# Exploring a nanobody interface with a DUF3108 protein

The target, a DUF3108 domain-containing protein from a Marinimicrobia bacterium: MGRLFLTFITSIFLIGQNYNVNVYGISVANANLVMDSATVQLNYKTEGIANVIWPAKNAYSTWFDTTHFAFNKFTKKIKQGPLNQSITIKMEDGMLEYKKSSKKRAKSTHNLFSLMARLRSDSALDLDTKWLEFDHEGVLYNSRFLLAGQDTLSLNGRQIPCNHFRMDIRRSSDESPFYDETDRLMRYAVNENTVRQIWVEQNGIRRIIQANIIANGFPFEIVIQND

The starting binder, a nanobody: QVQLVESVGGLVQPGDSLRLSCAASGPLLSLFEMAWFRQVPGKEREFVSHIENETNIKYADSVEGRFTISRDSAKRTVYLQMNTLAPEDTAAYYCAARFPLAIVGVKEKYFTSWGQGTLVTVSS

Predicted structure:
Amino acid sequence: MGRLFLTFITSIFLIGQNYNVNVYGISVANANLVMDSATVQLNYKTEGIANVIWPAKNAYSTWFDTTHFAFNKFTKKIKQGPLNQSITIKMEDGMLEYKKSSKKRAKSTHNLFSLMARLRSDSALDLDTKWLEFDHEGVLYNSRFLLAGQDTLSLNGRQIPCNHFRMDIRRSSDESPFYDETDRLMRYAVNENTVRQIWVEQNGIRRIIQANIIANGFPFEIVIQND
Amino acid sequence: QVQLVESVGGLVQPGDSLRLSCAASGPLLSLFEMAWFRQVPGKEREFVSHIENETNIKYADSVEGRFTISRDSAKRTVYLQMNTLAPEDTAAYYCAARFPLAIVGVKEKYFTSWGQGTLVTVSS
């Protein structure tokens, strides 16, 4: 009985929030975000006409400490036709490691995904205007969340009070990435010119309800699916 | 399937310029990214240049500053302008095409359509 109960709980925690990704009102991808106290997993899959043209699956996983949101491990898996990439990057005692390469980092260094977990965990006022450093694939960035206001979003006829954030990202190092074959989804995600607006539920588990991303001139609308 | 046909190459002297073109046809052509590779006899095919769009272009270190990739507005033709040619540039040049990848990558195995190649000889 105890082993079966733990199995059910583990299965429940693996079921995350689903998002529909739209461009000009057309669904192009689905994303699944699973956050617990110490991990973030993001799974991305093309859908509809975009899946016919460009079938791709991206999976990102981050492990982090719960005190400072410093990441300990990042994994990335990308599958698209003949492409099958698997990357593991580890952080141990201020050393960021990929295969035989290493780089020194502050022990409190975030990655992009542990910042997403921090967005849900920290109060909006504590985050507002503060520059936070993160690493992505061996390159350092500075980011900040800006509390732009409070909005009430309508989701399936329900009114959901949200904090509205903007997020700035700027590269802060001249270092090269650990490898040349960096991914395009994350290239847009960390780009200084990308416009990022994020609505986070004020109450409950503080889900990300919507994100509006303008990347490479394309307006992406990412909306939580209520089931 | 995208079909690719390179222009006739040539024999040139060191310091000369030469422009290659690649005529492309097929369904969904405008979605394809274009590249140039080259092969010296007895060696593996090597990357020369890739064009994703006008703002995302990559060159091999050995040709950067001397070679220029471009594509016409109709996306039917890709060009390689080769300036300051040297004997080391002697090779068979290939036009290549692919759908966009989820990564930034220019390995030969990532390209699914190939031209038949055209010989460029720079006299020594």
């Amino acid at each position: 009985m105890g082993r079966l109960f733990l199995t059910f709980i583990t299965s429940i925690f693996l079921i995350g929030q689903n998002y529909n990704v739209n461009v000009y009102g057309i669904s192009v991808a689905n994303a699944n975000l699973v956050m617990d106290s110490a991990t973030v997993q993001l799974n991305y899959k093309t859908e509809g006409i975009a899946n016919v043209i460009w079938p791709a699956k991206n999976a990102y996983s981050t492990w982090f400490d719960t005190t400072h949101f410093a990441f300990n491990k990042f994994t990335k898996k990308i599958k698209q036709g003949p492409l099958n990439q698997s990357i593991t990057i580890k952080m141990e005692d201020g050393m960021l490691e990929y295969k035989k390469s290493s780089k020194k980092r502050a022990k409190s260094t975030h990655n992009l995904f542990s910042l997403m977990a921090r967005l849900r965990s920290d109060s909006a006022l504590d985050l507002d205007t503060k520059w936070l450093e993160f690493d992505h694939e061996g390159v350092l960035y500075n980011s900040r969340f800006l509390l732009a206001g409070q909005d009430t979003l309508s989701l399936n006829g329900r009114q959901i009070p949200c904090n509205h954030f903007r997020m700035d990202i700027r590269r802060s190092s001249d270092e090269s990435p650990f490898y040349d074959e960096t991914d395009r989804l994350m290239r847009y995600a960390v780009n200084e010119n990308t416009v990022r607006q994020i609505w986070v539920e004020q109450n409950g588990i503080r889900r990300i309800i919507q994100a509006n991303i303008i990347a490479n001139g394309f307006p992406f609308e990412i909306v939580i699916q209520n089931d | 399937q995208v079909q690719l046909v390179e222009s006739v190459g040539g024999l040139v002297q060191p310091g000369d310029s030469l422009r290659l073109s690649c005529a492309a046809s097929g369904p969904l052509l405008s979605l394809f990214e274009m590249a140039w590779f080259r092969q010296v006899p007895g060696k593996e095919r090597e990357f020369v240049s890739h064009i994703e769009n006008e703002t995302n272009i990559k060159y091999a270190d050995s040709v950067e500053g001397r070679f220029t990739i471009s594509r016409d507005s109709a996306k039917r033709t890709v060009y390689l302008q080769m300036n300051t040619l040297a004997p080391e540039d002697t090779a068979a040049y290939y036009c290549a095409a692919r759908f966009p990848l989820a990564i930034v990558g220019v390995k030969e195995k990532y390209f699914t359509s190939w031209g038949q190649g055209t010989l460029v000889t720079v006299s020594s």

The target site spans helices, strands and loops, mixing hydrophobic residues such as Val23, Trp54 and Phe218 with polar Gln80 and Asn216 and charged Glu181 and Arg184. Numbering is sequential along each chain and follows no antibody scheme.

None of these binders has been made or tested; their structures and binding effects are predictions. Each mutant carries binder replacements made on the running best, initially the starting nanobody.

## Alanine 102 to glycine, isoleucine 103 to valine

Problem: Both CDR3 residues hydrogen-bond through their backbones to target Arg184. Ala102 also bonds to target Gln80, while Ile103 rests against target Leu83 and Glu181. What does shortening both do?

Solution: The pair is predicted to weaken binding, so the starting design stays. No reliable binding arrangement emerges. Glycine may loosen the loop, or valine may pack less fully.

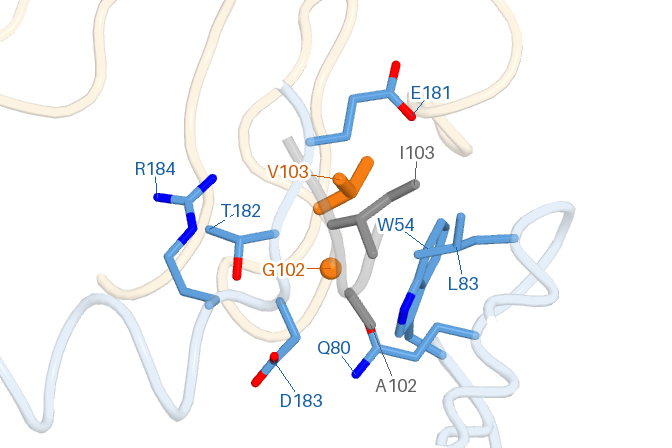
Alanine 102 to glycine and isoleucine 103 to valine near target Gln80, Leu83 and Arg184, with old side chains gray, new ones orange and target residues blue. Only one of the repeated predictions is pictured each time, with dashes for its possible hydrogen bonds; the text counts only contacts that most of the models share.

## Leucine 28 to tyrosine

Problem: Binder Leu28, in CDR1, makes no lasting target contact. Does a ring here matter?

Solution: Tyrosine is predicted to strengthen binding greatly, giving a new running best. It has no lasting contact either, but binder Phe99, Pro100 and Ile103 gain packing against target Val52, Pro55 and Ile78, respectively. The effect may be indirect; local contacts do not explain it.

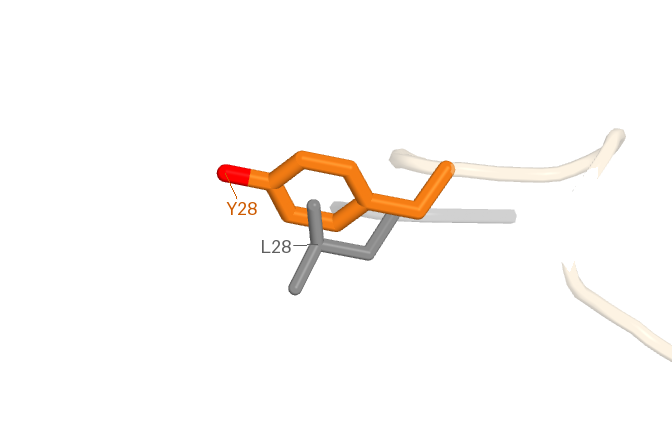
Leucine 28 to tyrosine, with no target residue near enough to draw.

## Asparagine 56 to valine, leucine 101 to alanine

Problem: Asn56 in CDR2 grazes target Arg187 and Tyr188, and the backbone of Leu101 in CDR3 bonds to target Arg184. How do small hydrophobic substitutes fare?

Solution: They are predicted to be severely damaging and are dropped. The binder's placement becomes uncertain. Leucine may support the loop's shape, but neither replacement is tried alone.

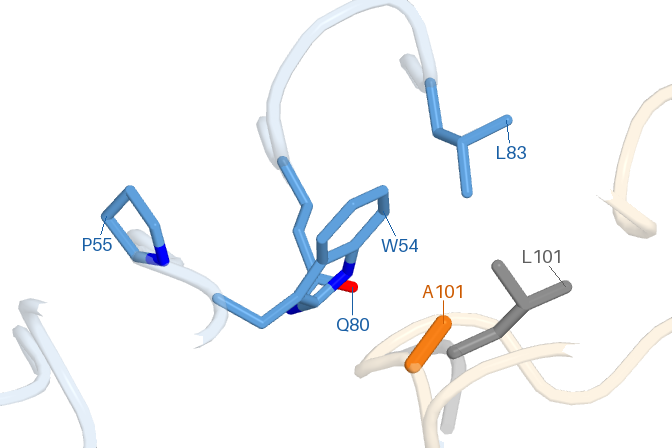
Leucine 101 to alanine, with target Trp54, Pro55, Gln80 and Leu83.

## Proline 100 to leucine

Problem: Pro100 in CDR3 lies against target Ile53 and Pro55, its backbone bonding to target Gln80. What follows from a longer, more flexible residue?

Solution: Weaker binding is predicted, and the running best stands. The binder shifts, bringing Leu100 against target Phe218 and Phe220, with a backbone bond to target Tyr188. Binder Glu52 loses its salt bridge to target Arg187 and its packing on target Arg184. Such losses may outweigh the new contacts.

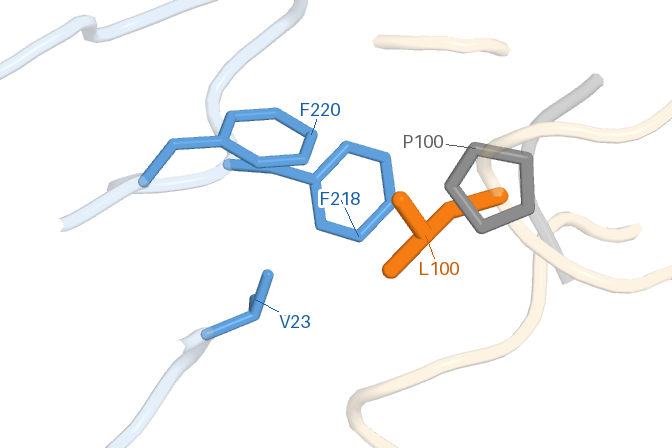
Proline 100 to leucine near target Val23, Phe218 and Phe220, with the old binder overlaid on the new pose.

## Threonine 55 to glycine, proline 100 to phenylalanine, glycine 105 to serine

Problem: Binder Thr55 and Gly105 brush target Asn216 and Glu181, respectively, while Pro100 still meets target Ile53, Pro55 and Gln80. What does this combination do?

Solution: It is predicted to be advantageous and becomes the running best. The binder shifts, and Phe100 contacts target Val23, Phe218 and Phe220, bonding through its backbone to target Arg184. Binder Ser105 meets target Glu181.

As in the leucine mutant, binder Tyr28 reaches target Ile26 and Ile49, and the bridge to target Arg187 is lost. An aromatic ring may fill the hydrophobic patch well enough to repay that cost, though the other replacements could contribute.

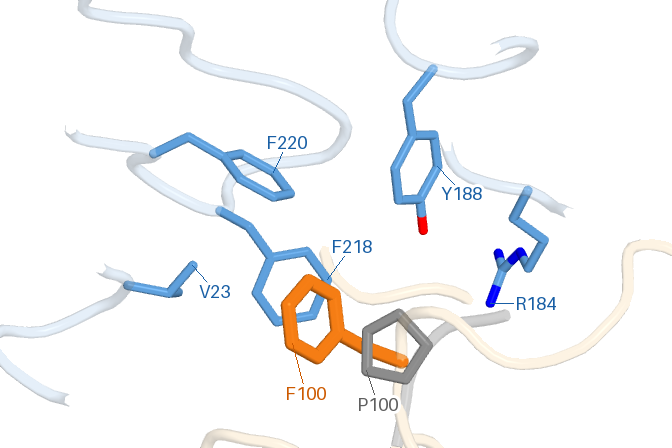
Proline 100 to phenylalanine near target Val23, Phe218 and Phe220, with the old binder overlaid on the new pose.

## Histidine 50 to aspartate, tyrosine 110 to asparagine

Problem: His50 in CDR2 has no persistent target contact. Tyr110 in CDR3 lies against target Trp54, Pro82 and Glu181, hydrogen-bonding to the last. What happens without their rings?

Solution: The pair is predicted to be tolerated, with binding about unchanged, and is not adopted. Asp50 has no steady partner, and Asn110 only skims target Trp54 and Pro82. New packing elsewhere, including binder Phe100 against target Val28, may offset the losses.

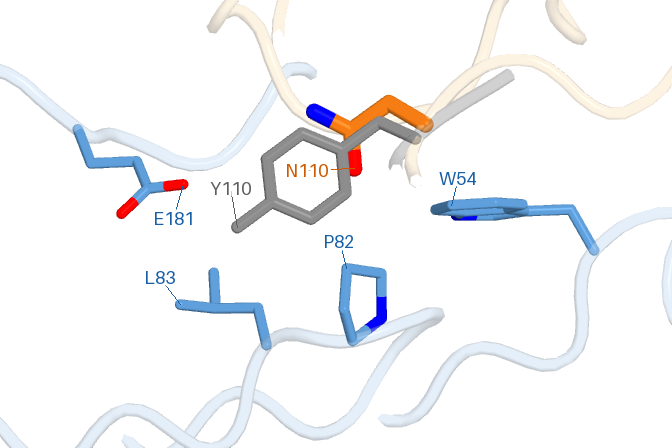
Tyrosine 110 to asparagine, with target Trp54, Pro82 and Glu181.

## Serine 30 to glycine

Problem: Ser30 in CDR1 sits against target Tyr24. What does removing its side chain do?

Solution: Predicted binding hardly changes, and the running best keeps serine. Gly30 grazes target Tyr24 and Phe218, while binder Leu31 settles against that tyrosine, perhaps compensating.

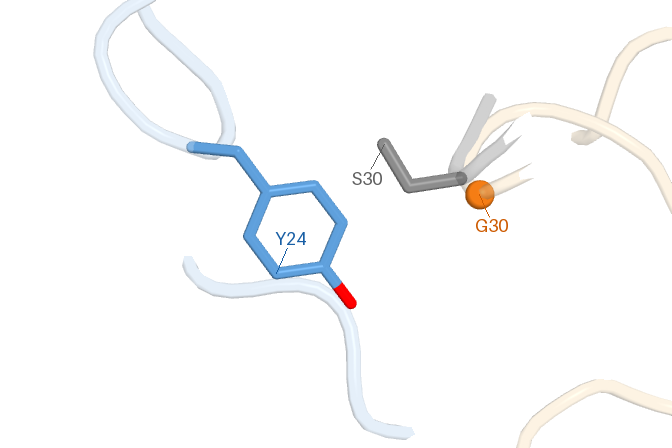
Serine 30 to glycine beside target Tyr24.

## Leucine 31 to phenylalanine, glutamate 52 to arginine, alanine 102 to phenylalanine

Problem: Binder Leu31 touches target Ile26, Glu52 forms a salt bridge with target Arg184, and Ala102 meets target Trp54 and the Arg184 backbone. How do added bulk and reversed charge fare?

Solution: The mutant is predicted to weaken binding sharply and is discarded. It has no dependable modelled pose. Arginine may repel target Arg184, and a ring at binder position 102 may crowd the backbone pairing.

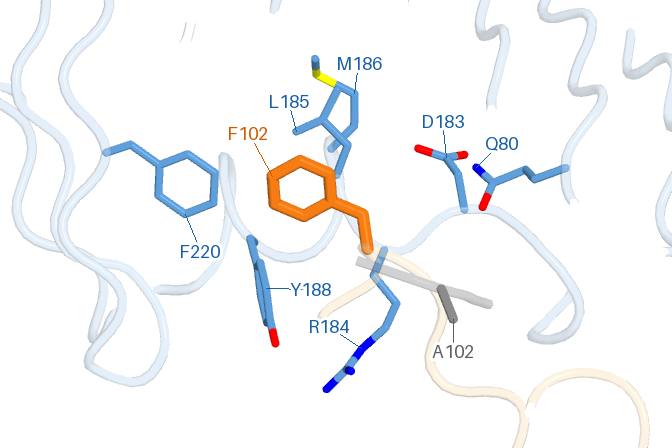
Alanine 102 to phenylalanine, overlaid on the earlier pose near target Gln80, Arg184 and Tyr188.

## Phenylalanine 100 to tyrosine

Problem: Binder Phe100 nestles against target Val23, Phe218 and Phe220. What difference does a hydroxyl make?

Solution: This replacement is predicted to be very damaging, so phenylalanine stays. Tyr100 retains target Phe218 and Phe220 but loses Val23, and its backbone bond moves from target Arg184 to Tyr188. Binder Ala102 also loses its bond to target Arg184. The hydroxyl probably fits this hydrophobic patch poorly and displaces the loop.

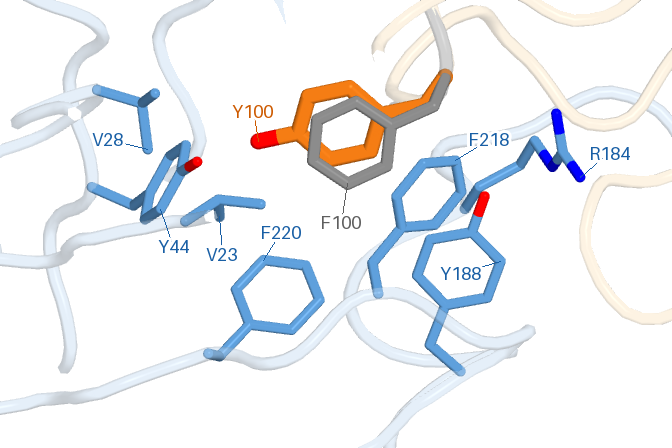
Phenylalanine 100 to tyrosine among target Val23, Tyr188, Phe218 and Phe220.

## Glutamate 54 to glutamine, tyrosine 110 to aspartate

Problem: Glu54 in CDR2 contacts target Asn216 and Gly217, and binder Tyr110 contacts target Trp54, Pro82 and Glu181. What comes of relocating a negative charge?

Solution: Much weaker binding is predicted, and neither replacement is kept. No trustworthy pose results. Since an earlier mutant tolerates neutral asparagine at binder position 110, repulsion between aspartate and target Glu181 is plausible, although glutamine may also matter.

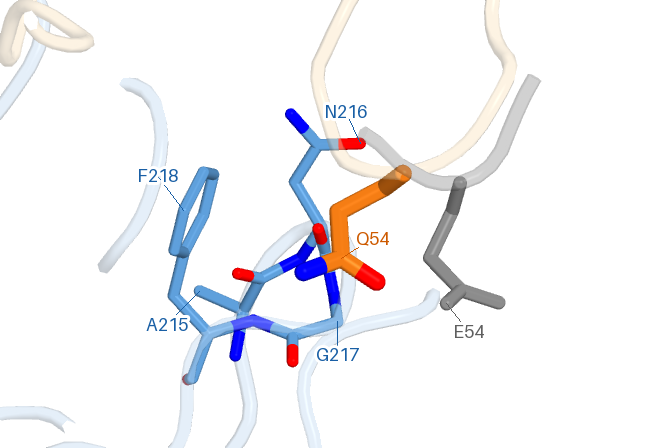
Glutamate 54 to glutamine, overlaid on the earlier pose near target Asn216 and Gly217.

## Phenylalanine 32 to asparagine, phenylalanine 100 to proline

Problem: Phe32 in CDR1 leans on target Ile53, and binder Phe100 on target Val23, Phe218 and Phe220. How do an amide and the original proline compare?

Solution: Together they are predicted to be highly damaging, leaving the running best unchanged. The binder cannot be placed with confidence, possibly because both loops surrender hydrophobic packing.

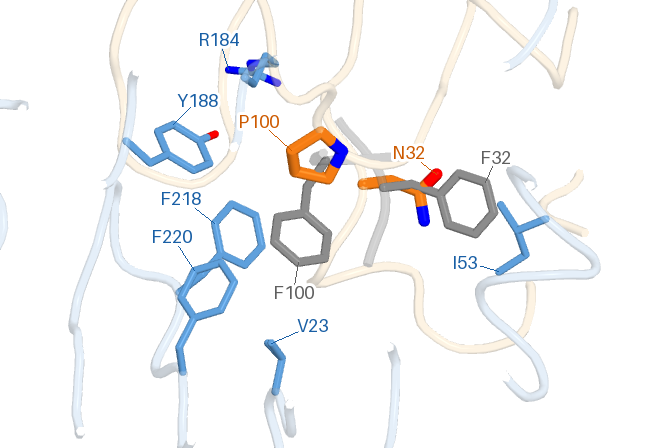
Phenylalanine 32 to asparagine and phenylalanine 100 to proline, overlaid on the earlier pose near target Ile53, Phe218 and Phe220.

## Alanine 102, serine 105 and tyrosine 110, each to asparagine

Problem: In CDR3, Ala102 meets target Trp54 and Arg184, Ser105 meets target Glu181, and Tyr110 spans target Trp54, Pro82 and Glu181. What do amides do here?

Solution: They are predicted to weaken binding greatly and are set aside. Asn102 keeps target Trp54 but loses the backbone bond to target Arg184, and the other asparagines make only glancing contact. Binder Glu52 also loses its salt bridge. The larger residue at binder position 102 may unseat the loop, though its effect is not isolated.

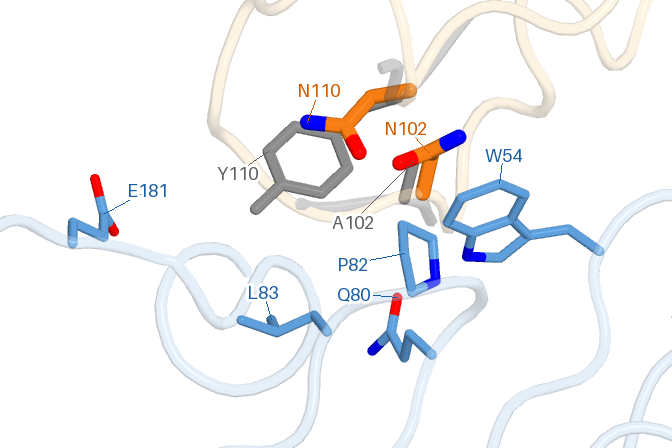
Alanine 102 and tyrosine 110 to asparagine, with target Trp54, Pro82 and Glu181.

## Asparagine 53 to phenylalanine, leucine 101 to arginine, tyrosine 110 to threonine

Problem: Binder Asn53 bonds to the backbone of target Asn216 and touches target Phe218. Leu101 rests on target Leu185, Tyr188 and Phe220, and Tyr110 on target Trp54, Pro82 and Glu181. How does the interface respond?

Solution: The prediction is severe damage to binding, so the running best holds. The pose is unresolved. Burying arginine's charge among hydrophobic residues could be costly, as could losing asparagine's hydrogen bond.

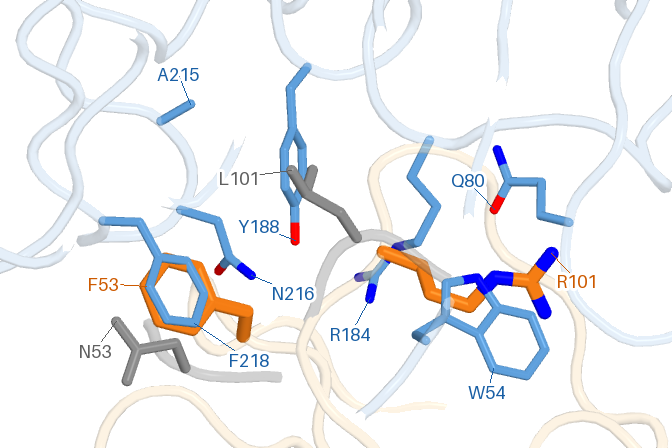
Asparagine 53 to phenylalanine and leucine 101 to arginine, overlaid on the earlier pose near target Tyr188, Asn216 and Phe218.

## Serine 30 to valine, arginine 98 to tyrosine

Problem: Binder Ser30 touches target Tyr24, and Arg98 in CDR3 sits near target Arg184. What do less polar residues do here?

Solution: This mutant is predicted to strengthen binding and becomes the running best. Val30 keeps the contact with target Tyr24, and Tyr98 lies against target Arg184. Binder Glu52 gains a hydrogen bond to target Tyr188, while binder Leu101 trades target Leu185 and Tyr188 for Val28 and Gln80. Relief of repulsion between the arginines is a likely reason, but valine may share the credit.

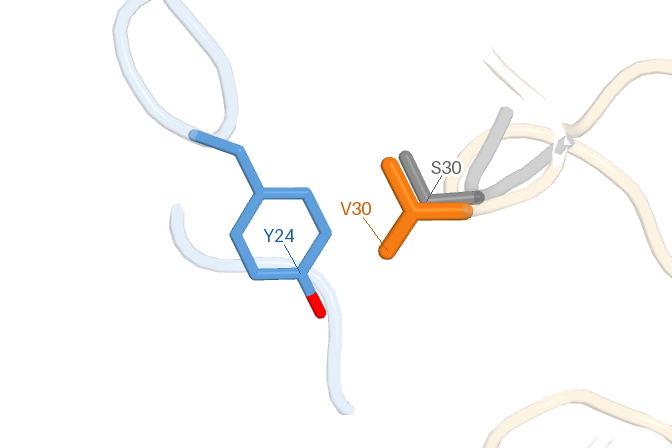
Serine 30 to valine beside target Tyr24.

## Phenylalanine 100 to histidine, valine 104 to isoleucine, tyrosine 110 to valine

Problem: Binder Phe100 now contacts target Val23, Val28, Phe218 and Phe220. Val104 pairs backbones with target Thr182 and touches target Arg184 and Arg187, while Tyr110 meets target Trp54, Pro82 and Glu181. What does this reshaping of CDR3 bring?

Solution: It is predicted to weaken binding substantially and is not kept. His100 packs only against target Phe218, its backbone bonding to target Tyr188. Ile104 merely brushes the arginines, and Val110 retains only target Trp54. Smaller, more polar histidine may suit the patch poorly, though all three positions lose contacts.

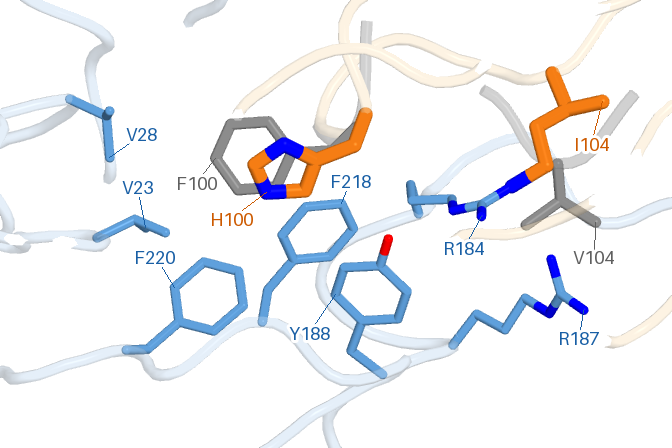
Phenylalanine 100 to histidine and valine 104 to isoleucine, with target Arg184, Arg187, Phe218 and Phe220.

## The resulting nanobody

The best design overall: QVQLVESVGGLVQPGDSLRLSCAASGPYLVLFEMAWFRQVPGKEREFVSHIENEGNIKYADSVEGRFTISRDSAKRTVYLQMNTLAPEDTAAYYCAAYFFLAIVSVKEKYFTSWGQGTLVTVSS

It carries Tyr28, Val30, Gly55, Tyr98, Phe100 and Ser105. It is predicted to bind far better than the start, with a confidently modelled interface.

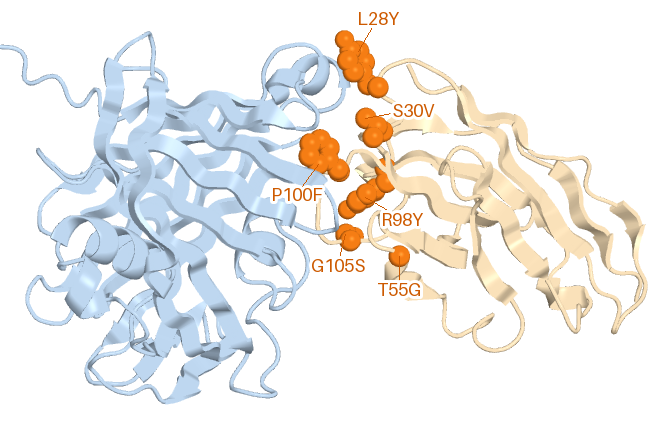
The final complex, with the target pale blue, the binder pale orange and side chains that differ from the start as orange spheres.

## What this target wants from a binder

The predictions favor a hydrophobic CDR3 centered on binder Phe100, whose nonpolar ring meets target Val23, Val28, Phe218 and Phe220. Beside it, they favor keeping Leu101, small Ala102, Ile103 and Val104, a stretch that combines packing with backbone bonds to target Gln80, Thr182 and Arg184. Binder Tyr28, Phe32 and Phe99 add rings against target Ile26, Ile49, Ile53 and Trp54.

Around this core, the favored design matches charge and polarity. Binder Glu33, Glu52 and neutral Tyr98 surround target Arg184, binder Lys107 pairs with target Glu181, and binder Asn53 bonds to target Asn216. Binder positions 30 and 110 appear to allow some variation.

The predictions argue most directly against tyrosine or leucine at binder position 100. Less certainly, because these replacements come in groups, they discourage a small or charged residue at 101, bulk at 102, positive charge near target Arg184 and negative charge near target Glu181.